# Tuning a minibinder against a Bacteroidota cupin

The target is a cupin domain-containing protein from Bacteroidota.

Target sequence: MQIKIHDIEWKTGKVKGFLAKELLNLENGSLKLISAEPGNSYPMHTHPDKTEFAYVLEGHPQFKIGSSTYESSPGDCFIFPQKEHHAIINHTGGNCLMLIGAIKSV

Starting binder sequence: SLAELYEEVLDRLTEEVLPILEEVVEEEGDNISPAMLQLMARSAAEYMMEEMLQNYGITFDGGDEGGIEEKREEIEQMLLAMLDGQV

This is the structural model for those sequences.
């Protein structure tokens, strides 16, 4: 099965400045392409039922994971463990692009 | 309203926690009623919400919740992130 990114529309969600293309949505996991527009942040939050990972494709988003803060570059990978609090911040003047994957615990 | 959003997030968290508890109970061989599992899931969801609010300087100690109004916009944005599901 092939998934063509050009056939998927960018969708807005409940968090300003974060747009998504849902690439995979399986019972046990998902993969999304996320665009973070300049000057926007995804607030600190958590998930009880999944572990997420982020792979940076473009830009330099800042990640808060638990009590730690990380700067990033394209090619960096981050893990948001199940129940761990996390946030994504684009303080820069350009778009940030990343893959966000999730693996559900059940 | 903020109260309605808060309840919606609690409902969502309860729904997400419930299958985790069901699997644990099944693996342990426990006889726990569906009604009790629902209560346990709700309690776990409430605990998670309290922990989230502590990141915003809000504590639950004897019913004083005055800090919520001072942080209203930040809490609203956190609750929206919880419901959004994109990240």
């Amino acid at each position: 099965m092939q998934i063509k990114i050009h056939d998927i529309e960018w969708k807005t969600g409940k968090v300003k400045g974060f747009l998504a293309k849902e690439l995979l949505n399986l019972e046990n996991g998902s993969l999304k392409l996320i665009s973070a527009e300049p000057g926007n942040s995804y607030p600190m939050h958590t998930h009880p039922d999944k572990t997420e990972f982020a792979y940076v494709l473009e830009g330099h988003p800042q990640f808060k994971i638990g009590s730690s803060t990380y700067e990033s570059s394209p090619g960096d990978c981050f893990i948001f463990p199940q129940k761990e609090h996390h946030a994504i911040i684009n303080h820069t003047g350009g778009n940030c692009l990343m893959l966000i994957g999730a693996i559900k615990s059940v | 309203s903020l109260a309605e959003l808060y309840e919606e997030v609690l409902d969502r968290l309860t729904e997400e926690v419930l299958p985790i508890l069901e699997e644990v109970v099944e693996e342990e061989g426990d006889n726990i009623s569906p009604a009790m599992l629902q209560l346990m899931a709700r309690s776990a969801a409430e605990y998670m919400m309290e922990e989230m609010l502590q990141n915003y300087g809000i504590t639950f100690d004897g019913g004083d919740e005055g800090g919520i109004e001072e942080k209203r916009e930040e809490i609203e944005q956190m609750l929206l992130a919880m419901l959004d599901g994109q990240v």

All structures and binding effects here are predicted by computation, not measured in a lab.

## Trial 1: M48D

M48, in the binder's second helix, rests against the target's P48. Is M48D predicted to tighten or loosen the grip?

Prediction: Loosen it, by a lot. No reliable bound arrangement emerges. Aspartate is short and charged, probably a poor replacement for methionine against a nonpolar proline ring. The starting design remains the incumbent.

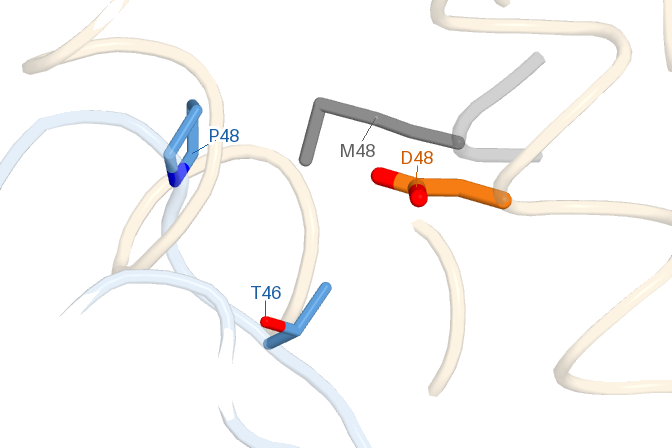
M48D near the target's T46 and P48, with the old side chain gray, the new one orange and target residues blue. Dashes in these pictures mark polar contacts in a single prediction; only those that persist from model to model count as bonds in the text.

## Trial 2: V87W

The binder's last residue, V87, touches the target's Y42 and I88, while its backbone hydrogen-bonds to Y42, H45 and H47. What does V87W do to predicted affinity?

Prediction: Lowers it sharply. The variant cannot be placed with confidence and is discarded. Tryptophan may be too bulky to let the backbone reach its partners.

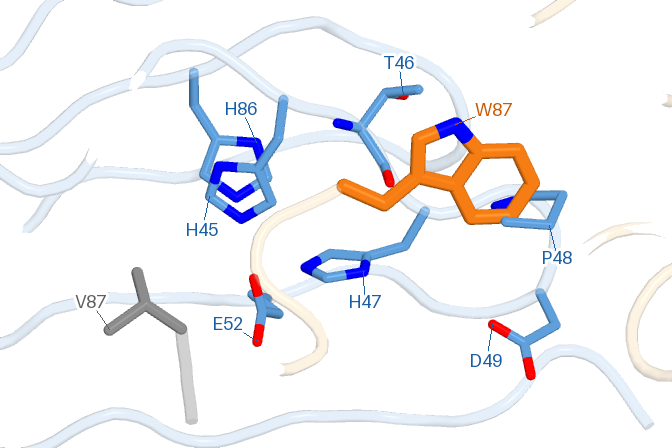
V87W near the target's H45, H47 and H86.

## Trial 3: E65I

E65, in the binder's third helix, has no lasting contact with the target. What is the expected affinity change for E65I?

Prediction: None to speak of. Isoleucine finds no partner either, which likely explains why losing the charge matters so little. The incumbent stays.

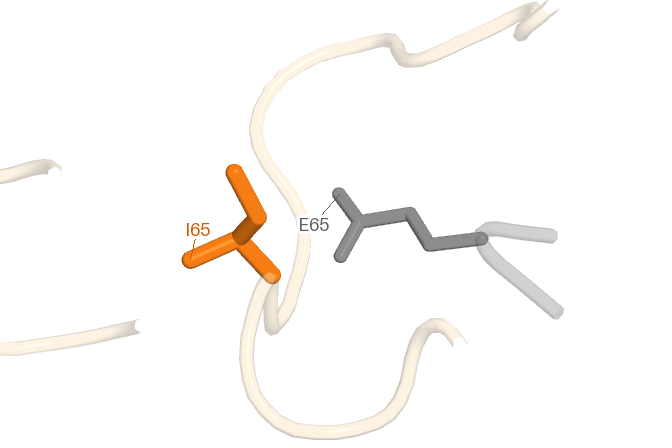
E65I, with no target residue close enough to show.

## Trial 4: E16H and I20F

In the binder's first helix, E16 touches the target's P48 and D49, close to the latter's like charge. I20 touches the target's D49 and V106. Is the E16H, I20F variant predicted to bind more tightly or more loosely than the incumbent?

Prediction: More loosely, so neither substitution is kept. H16 retains only D49, and F20 only V106. The binder's V17, P19 and E23 lose their contacts, despite gains elsewhere, including a salt bridge from its E51 to the target's K83. The rings may displace the helix, but their effects cannot be separated.

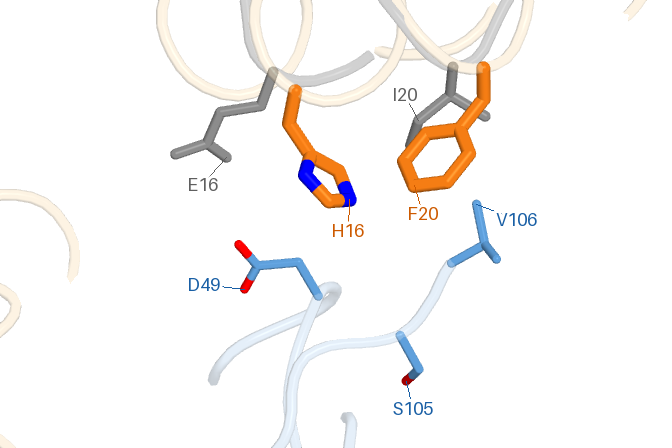
E16H and I20F near the target's D49, S105 and V106.

## Trial 5: V24E and N55Y

The binder's V24, in the first helix, has no regular target partner. Its N55, in the second, hydrogen-bonds to the target's H85. Is the V24E, N55Y variant predicted to bind less well than the incumbent?

Prediction: No, it binds better and becomes the incumbent. E24 stays clear of the target, while Y55 lies against both M44 and H85. A broad aromatic face plausibly suits those side chains, though this trial cannot divide the credit.

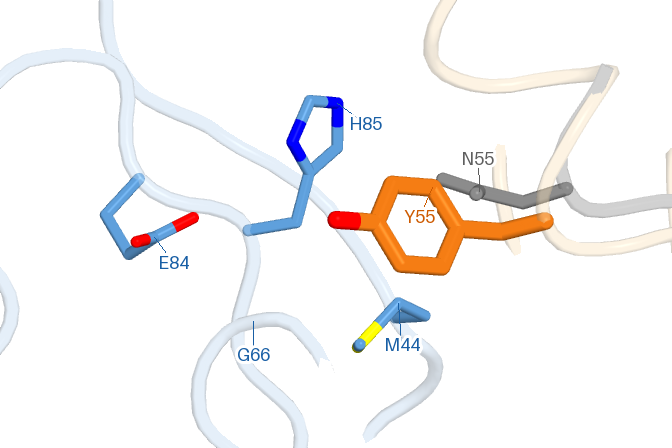
N55Y near the target's M44 and H85.

## Trial 6: M48D

The new incumbent still has M48 against the target's P48. Judge M48D in this background: does predicted binding drop?

Prediction: Yes, steeply, and the variant is set aside. Again no dependable complex appears. E24 and Y55 apparently cannot compensate for putting a charge against the proline.

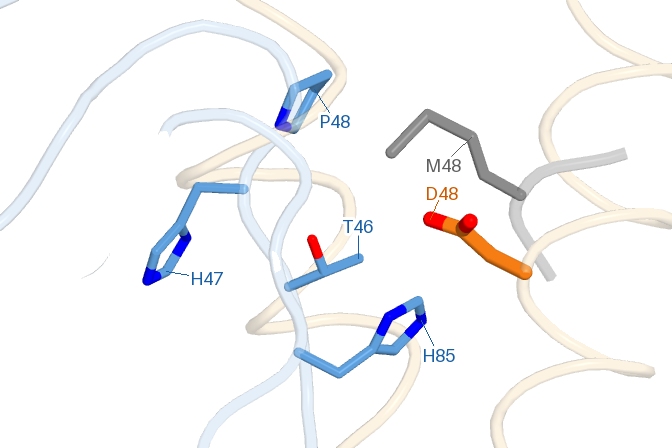
M48D near the target's T46, H47 and P48.

## Trial 7: D84T

D84, ending the binder's third helix, touches the target's K14, V15 and Y42, hydrogen-bonding to Y42 and the K14 backbone. Would D84T tighten or loosen the modelled grip?

Prediction: Loosen it greatly, leaving the binder's position uncertain. Threonine's single hydroxyl probably cannot replace a carboxylate that can accept hydrogen bonds from two directions. D84 stays.

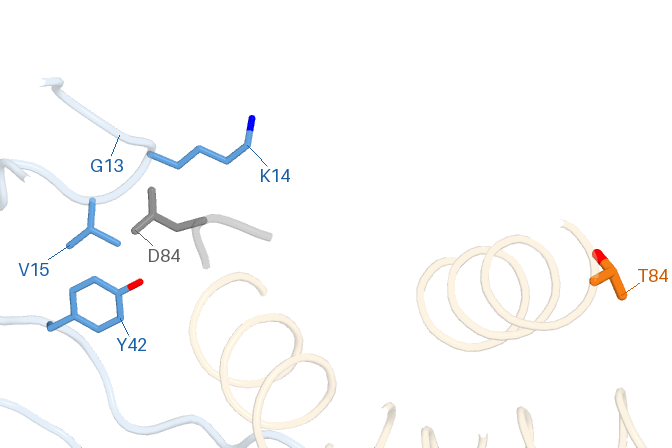
D84T near the target's K14, V15 and Y42.

## Trial 8: A81Y

A81, in the binder's third helix, nestles against the target's Y42 and P43. What does A81Y do to computed affinity?

Prediction: Lowers it drastically, with no convincing fit. Where a methyl group already reaches the target, there is likely no room for a tyrosine ring. Alanine is retained.

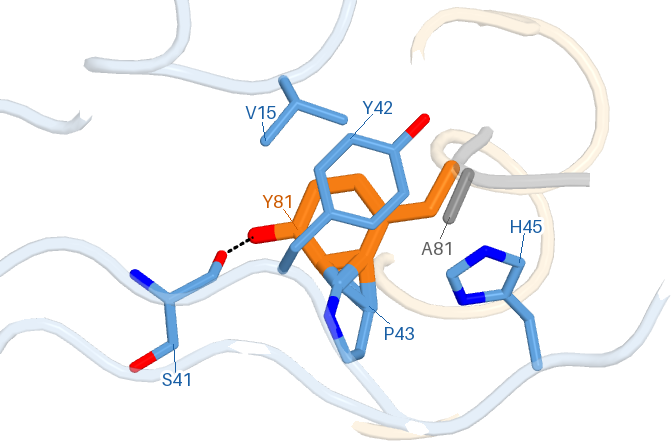
A81Y near the target's Y42, P43 and H45.

## Trial 9: Q86N

Q86, in the binder's tail, touches A20 on a target strand. What is the expected affinity change for Q86N?

Prediction: An increase. N86 keeps A20 and also meets the target's K32, forming a hydrogen bond. One methylene shorter, asparagine seems to place its amide better for the lysine. This variant takes over as the incumbent.

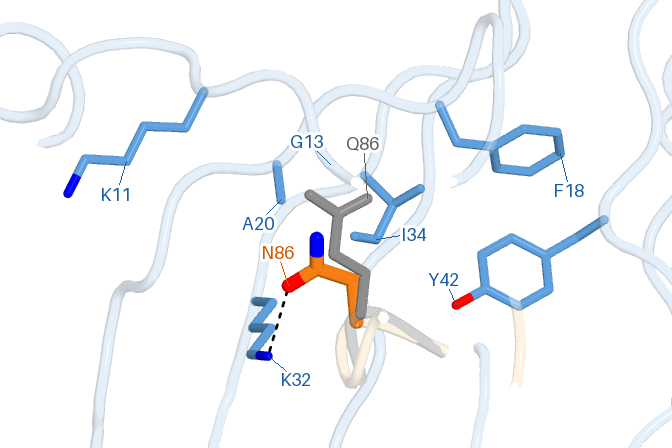
Q86N near the target's A20, K32 and I34.

## Trial 10: I20V

The binder's I20 lies against the target's D49 and V106. Should we expect the I20V variant to bind more tightly or more loosely?

Prediction: Neither; it binds about as well. The smaller valine keeps D49 but lets go of V106, suggesting that this contact contributes little. The incumbent keeps I20.

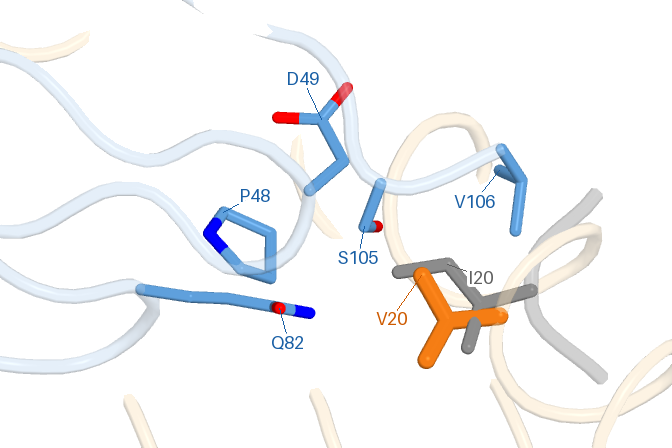
I20V near the target's P48, D49 and V106.

## Trial 11: L83E

L83, in the binder's third helix, leans on the target's K14. Is the L83E variant predicted to bind less well than the incumbent?

Prediction: Yes, much less well, with no trustworthy placement. Glutamate could in principle pair with lysine, but leucine probably works by covering the lysine's hydrocarbon stem, a job a charged group does poorly. L83 stays.

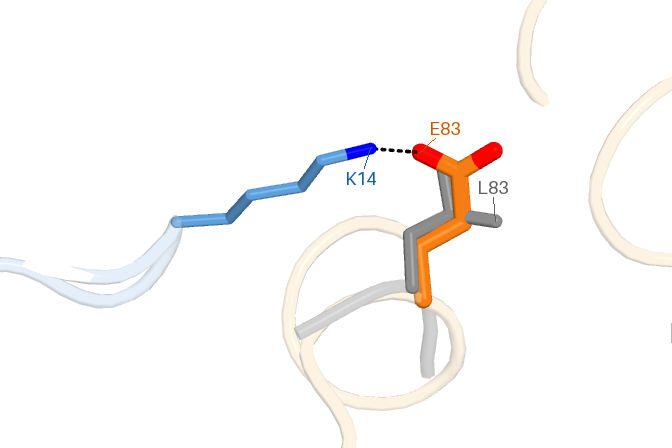
L83E beside the target's K14.

## Trial 12: Y56I

In the incumbent, Y56 of the second helix hydrogen-bonds to the backbone of the target's M44. Judge Y56I: does modelled binding drop?

Prediction: Yes, heavily, so Y56 remains. Isoleucine lacks the hydroxyl and makes no lasting target contact. The binder's L13 and E16 leave the target's P48, while its L37, Q77 and M78 pick up contacts. The tyrosine likely helps hold the binder's orientation.

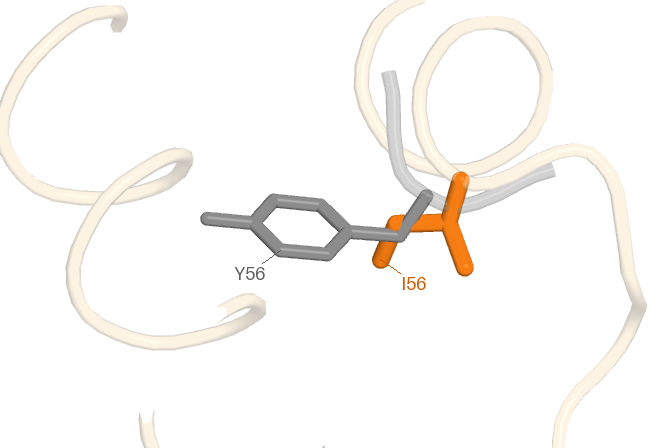
Y56I, with no target residue near enough to draw.

## Trial 13: D84V

The binder's D84 still touches the target's V15 and hydrogen-bonds to Y42 and the K14 backbone. Is D84V expected to tighten or loosen the grip?

Prediction: Loosen it severely. No credible complex forms, and D84 is kept. Valine's side chain cannot hydrogen-bond at all. Together with threonine, it suggests that similar size is no substitute for the carboxylate.

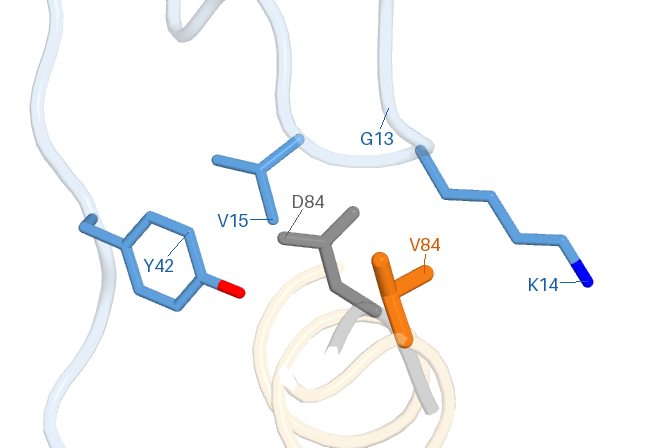
D84V near the target's K14, V15 and Y42.

## Trial 14: V87K

The binder's V87 sits against the target's Y42 and I88, its backbone bonded to H45 and H47. What does V87K do to predicted affinity?

Prediction: Lowers it greatly, and the binding mode becomes unclear. Lysine is long and charged where tryptophan is bulky, so this site seems to prefer something compact and nonpolar. Valine stays.

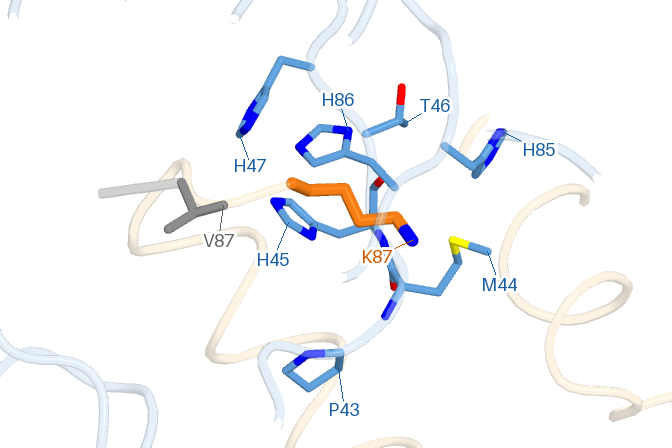
V87K near the target's H45, H47 and H86.

## Trial 15: E16N and I20V

The binder's E16 touches the target's P48 and like-charged D49, while I20 touches D49 and V106. What is the expected affinity change for E16N with I20V?

Prediction: None to speak of, and the incumbent stands. Both new residues touch only D49. Since I20V alone is neutral, E16N probably is too. Relief from charge repulsion may offset the lost proline contact, or both may be minor.

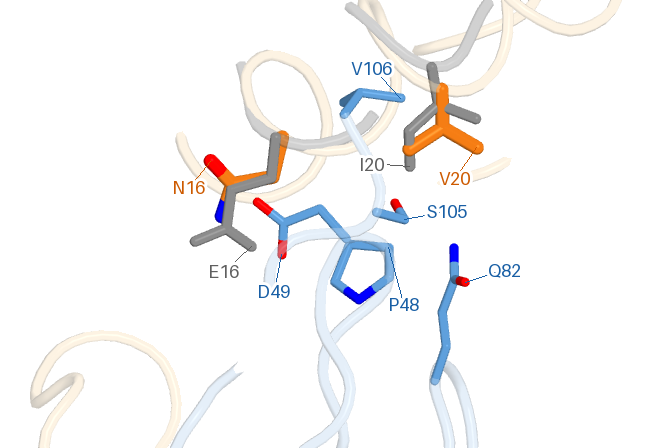
E16N and I20V near the target's P48, D49 and V106.

## Trial 16: Y55N

The binder's Y55 covers the target's M44 and H85. Y55N restores the starting residue while leaving E24 in place. Is this variant predicted to bind more tightly or more loosely?

Prediction: More loosely, so Y55 stays. N55 only grazes H85. The binder's Y56 also loses its bond to the M44 backbone, though its A81 gains the target's H45. This isolates a benefit from Y55, which may both cover target surface and position its neighbor.

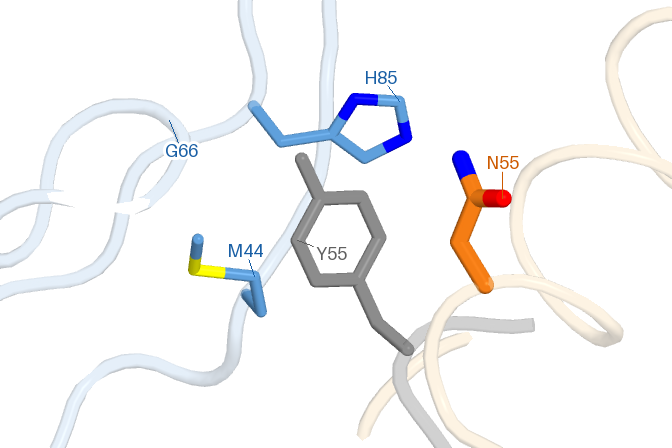
Y55N near the target's M44 and H85.

## Trial 17: V17W

V17, in the binder's first helix, touches the target's P48. Is the V17W variant expected to bind less well than the incumbent?

Prediction: No, it binds better and is the new incumbent. W17 keeps P48 and reaches the target's K83, while the binder's M48 gains the target's T46 and K83. The broad indole probably fills open space between a proline ring and a lysine stem, both good partners for an aromatic face.

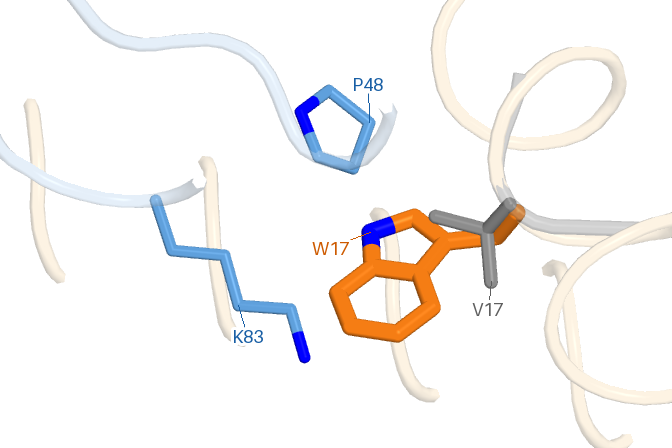
V17W near the target's P48 and K83.

## Trial 18: I20V and M48D

The binder's I20 now touches the target's P48 and D49, and its M48 touches the target's T46, H47, P48 and K83. Judge I20V with M48D: does predicted binding drop?

Prediction: Yes, it drops, and neither substitution is kept. V20 retains only D49, and D48 only T46. The binder's E24 gains a salt bridge to the target's K83, and its V87 rests against H45. Earlier single substitutions point to M48D as the likely cause. The loss is milder this time, perhaps because W17 also covers P48.

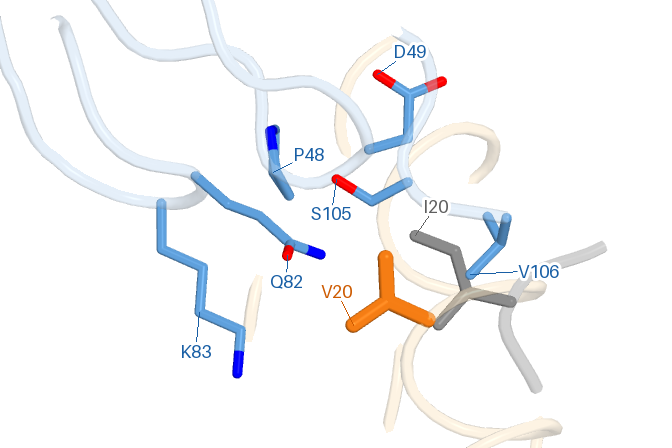
I20V near the target's P48, D49 and V106.

## What this target wants from a binder

The best design overall comes from trial 17 and carries V17W, V24E, N55Y and Q86N. It is predicted to bind far better than the start, with a confidently modelled interface.

Final binder sequence: SLAELYEEVLDRLTEEWLPILEEEVEEEGDNISPAMLQLMARSAAEYMMEEMLQYYGITFDGGDEGGIEEKREEIEQMLLAMLDGNV

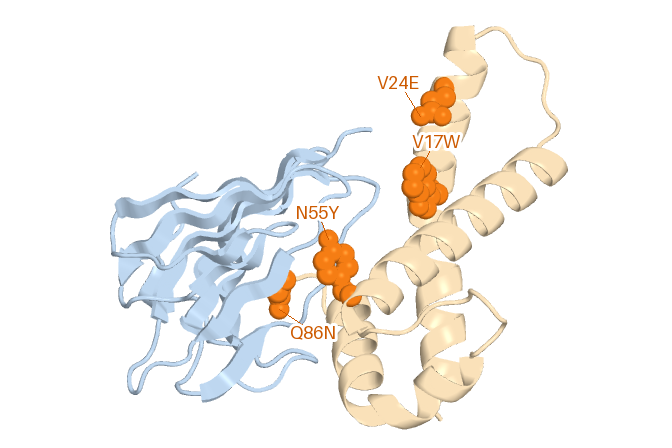
The final complex, with the target pale blue, the binder pale orange and side chains that differ from the start as orange spheres.

Along the first two helices, the predictions favor broad, largely nonpolar side chains against the target's loops. The binder's W17 and M48 cover the target's P48 and K83, its Y55 covers M44 and H85, and its Y56 hydrogen-bonds to the M44 backbone.

Near the binder's C-terminus, they favor a precise fit: a small residue at 81, a hydrophobic one at 83, aspartate at 84, a short amide at 86 and a compact nonpolar residue at 87. These meet the target's K14, K32, Y42 and I88, while the tail's backbone bonds to K32, Y42, H45 and H47.

Binder positions 16, 20 and 65 accept some change without predicted gain, and E24's own contribution is unresolved. The predictions argue against acids at 48 or 83, large side chains at 81 or 87, rings at 16 and 20 together, and giving up either the carboxylate at 84 or the tyrosines at 55 and 56.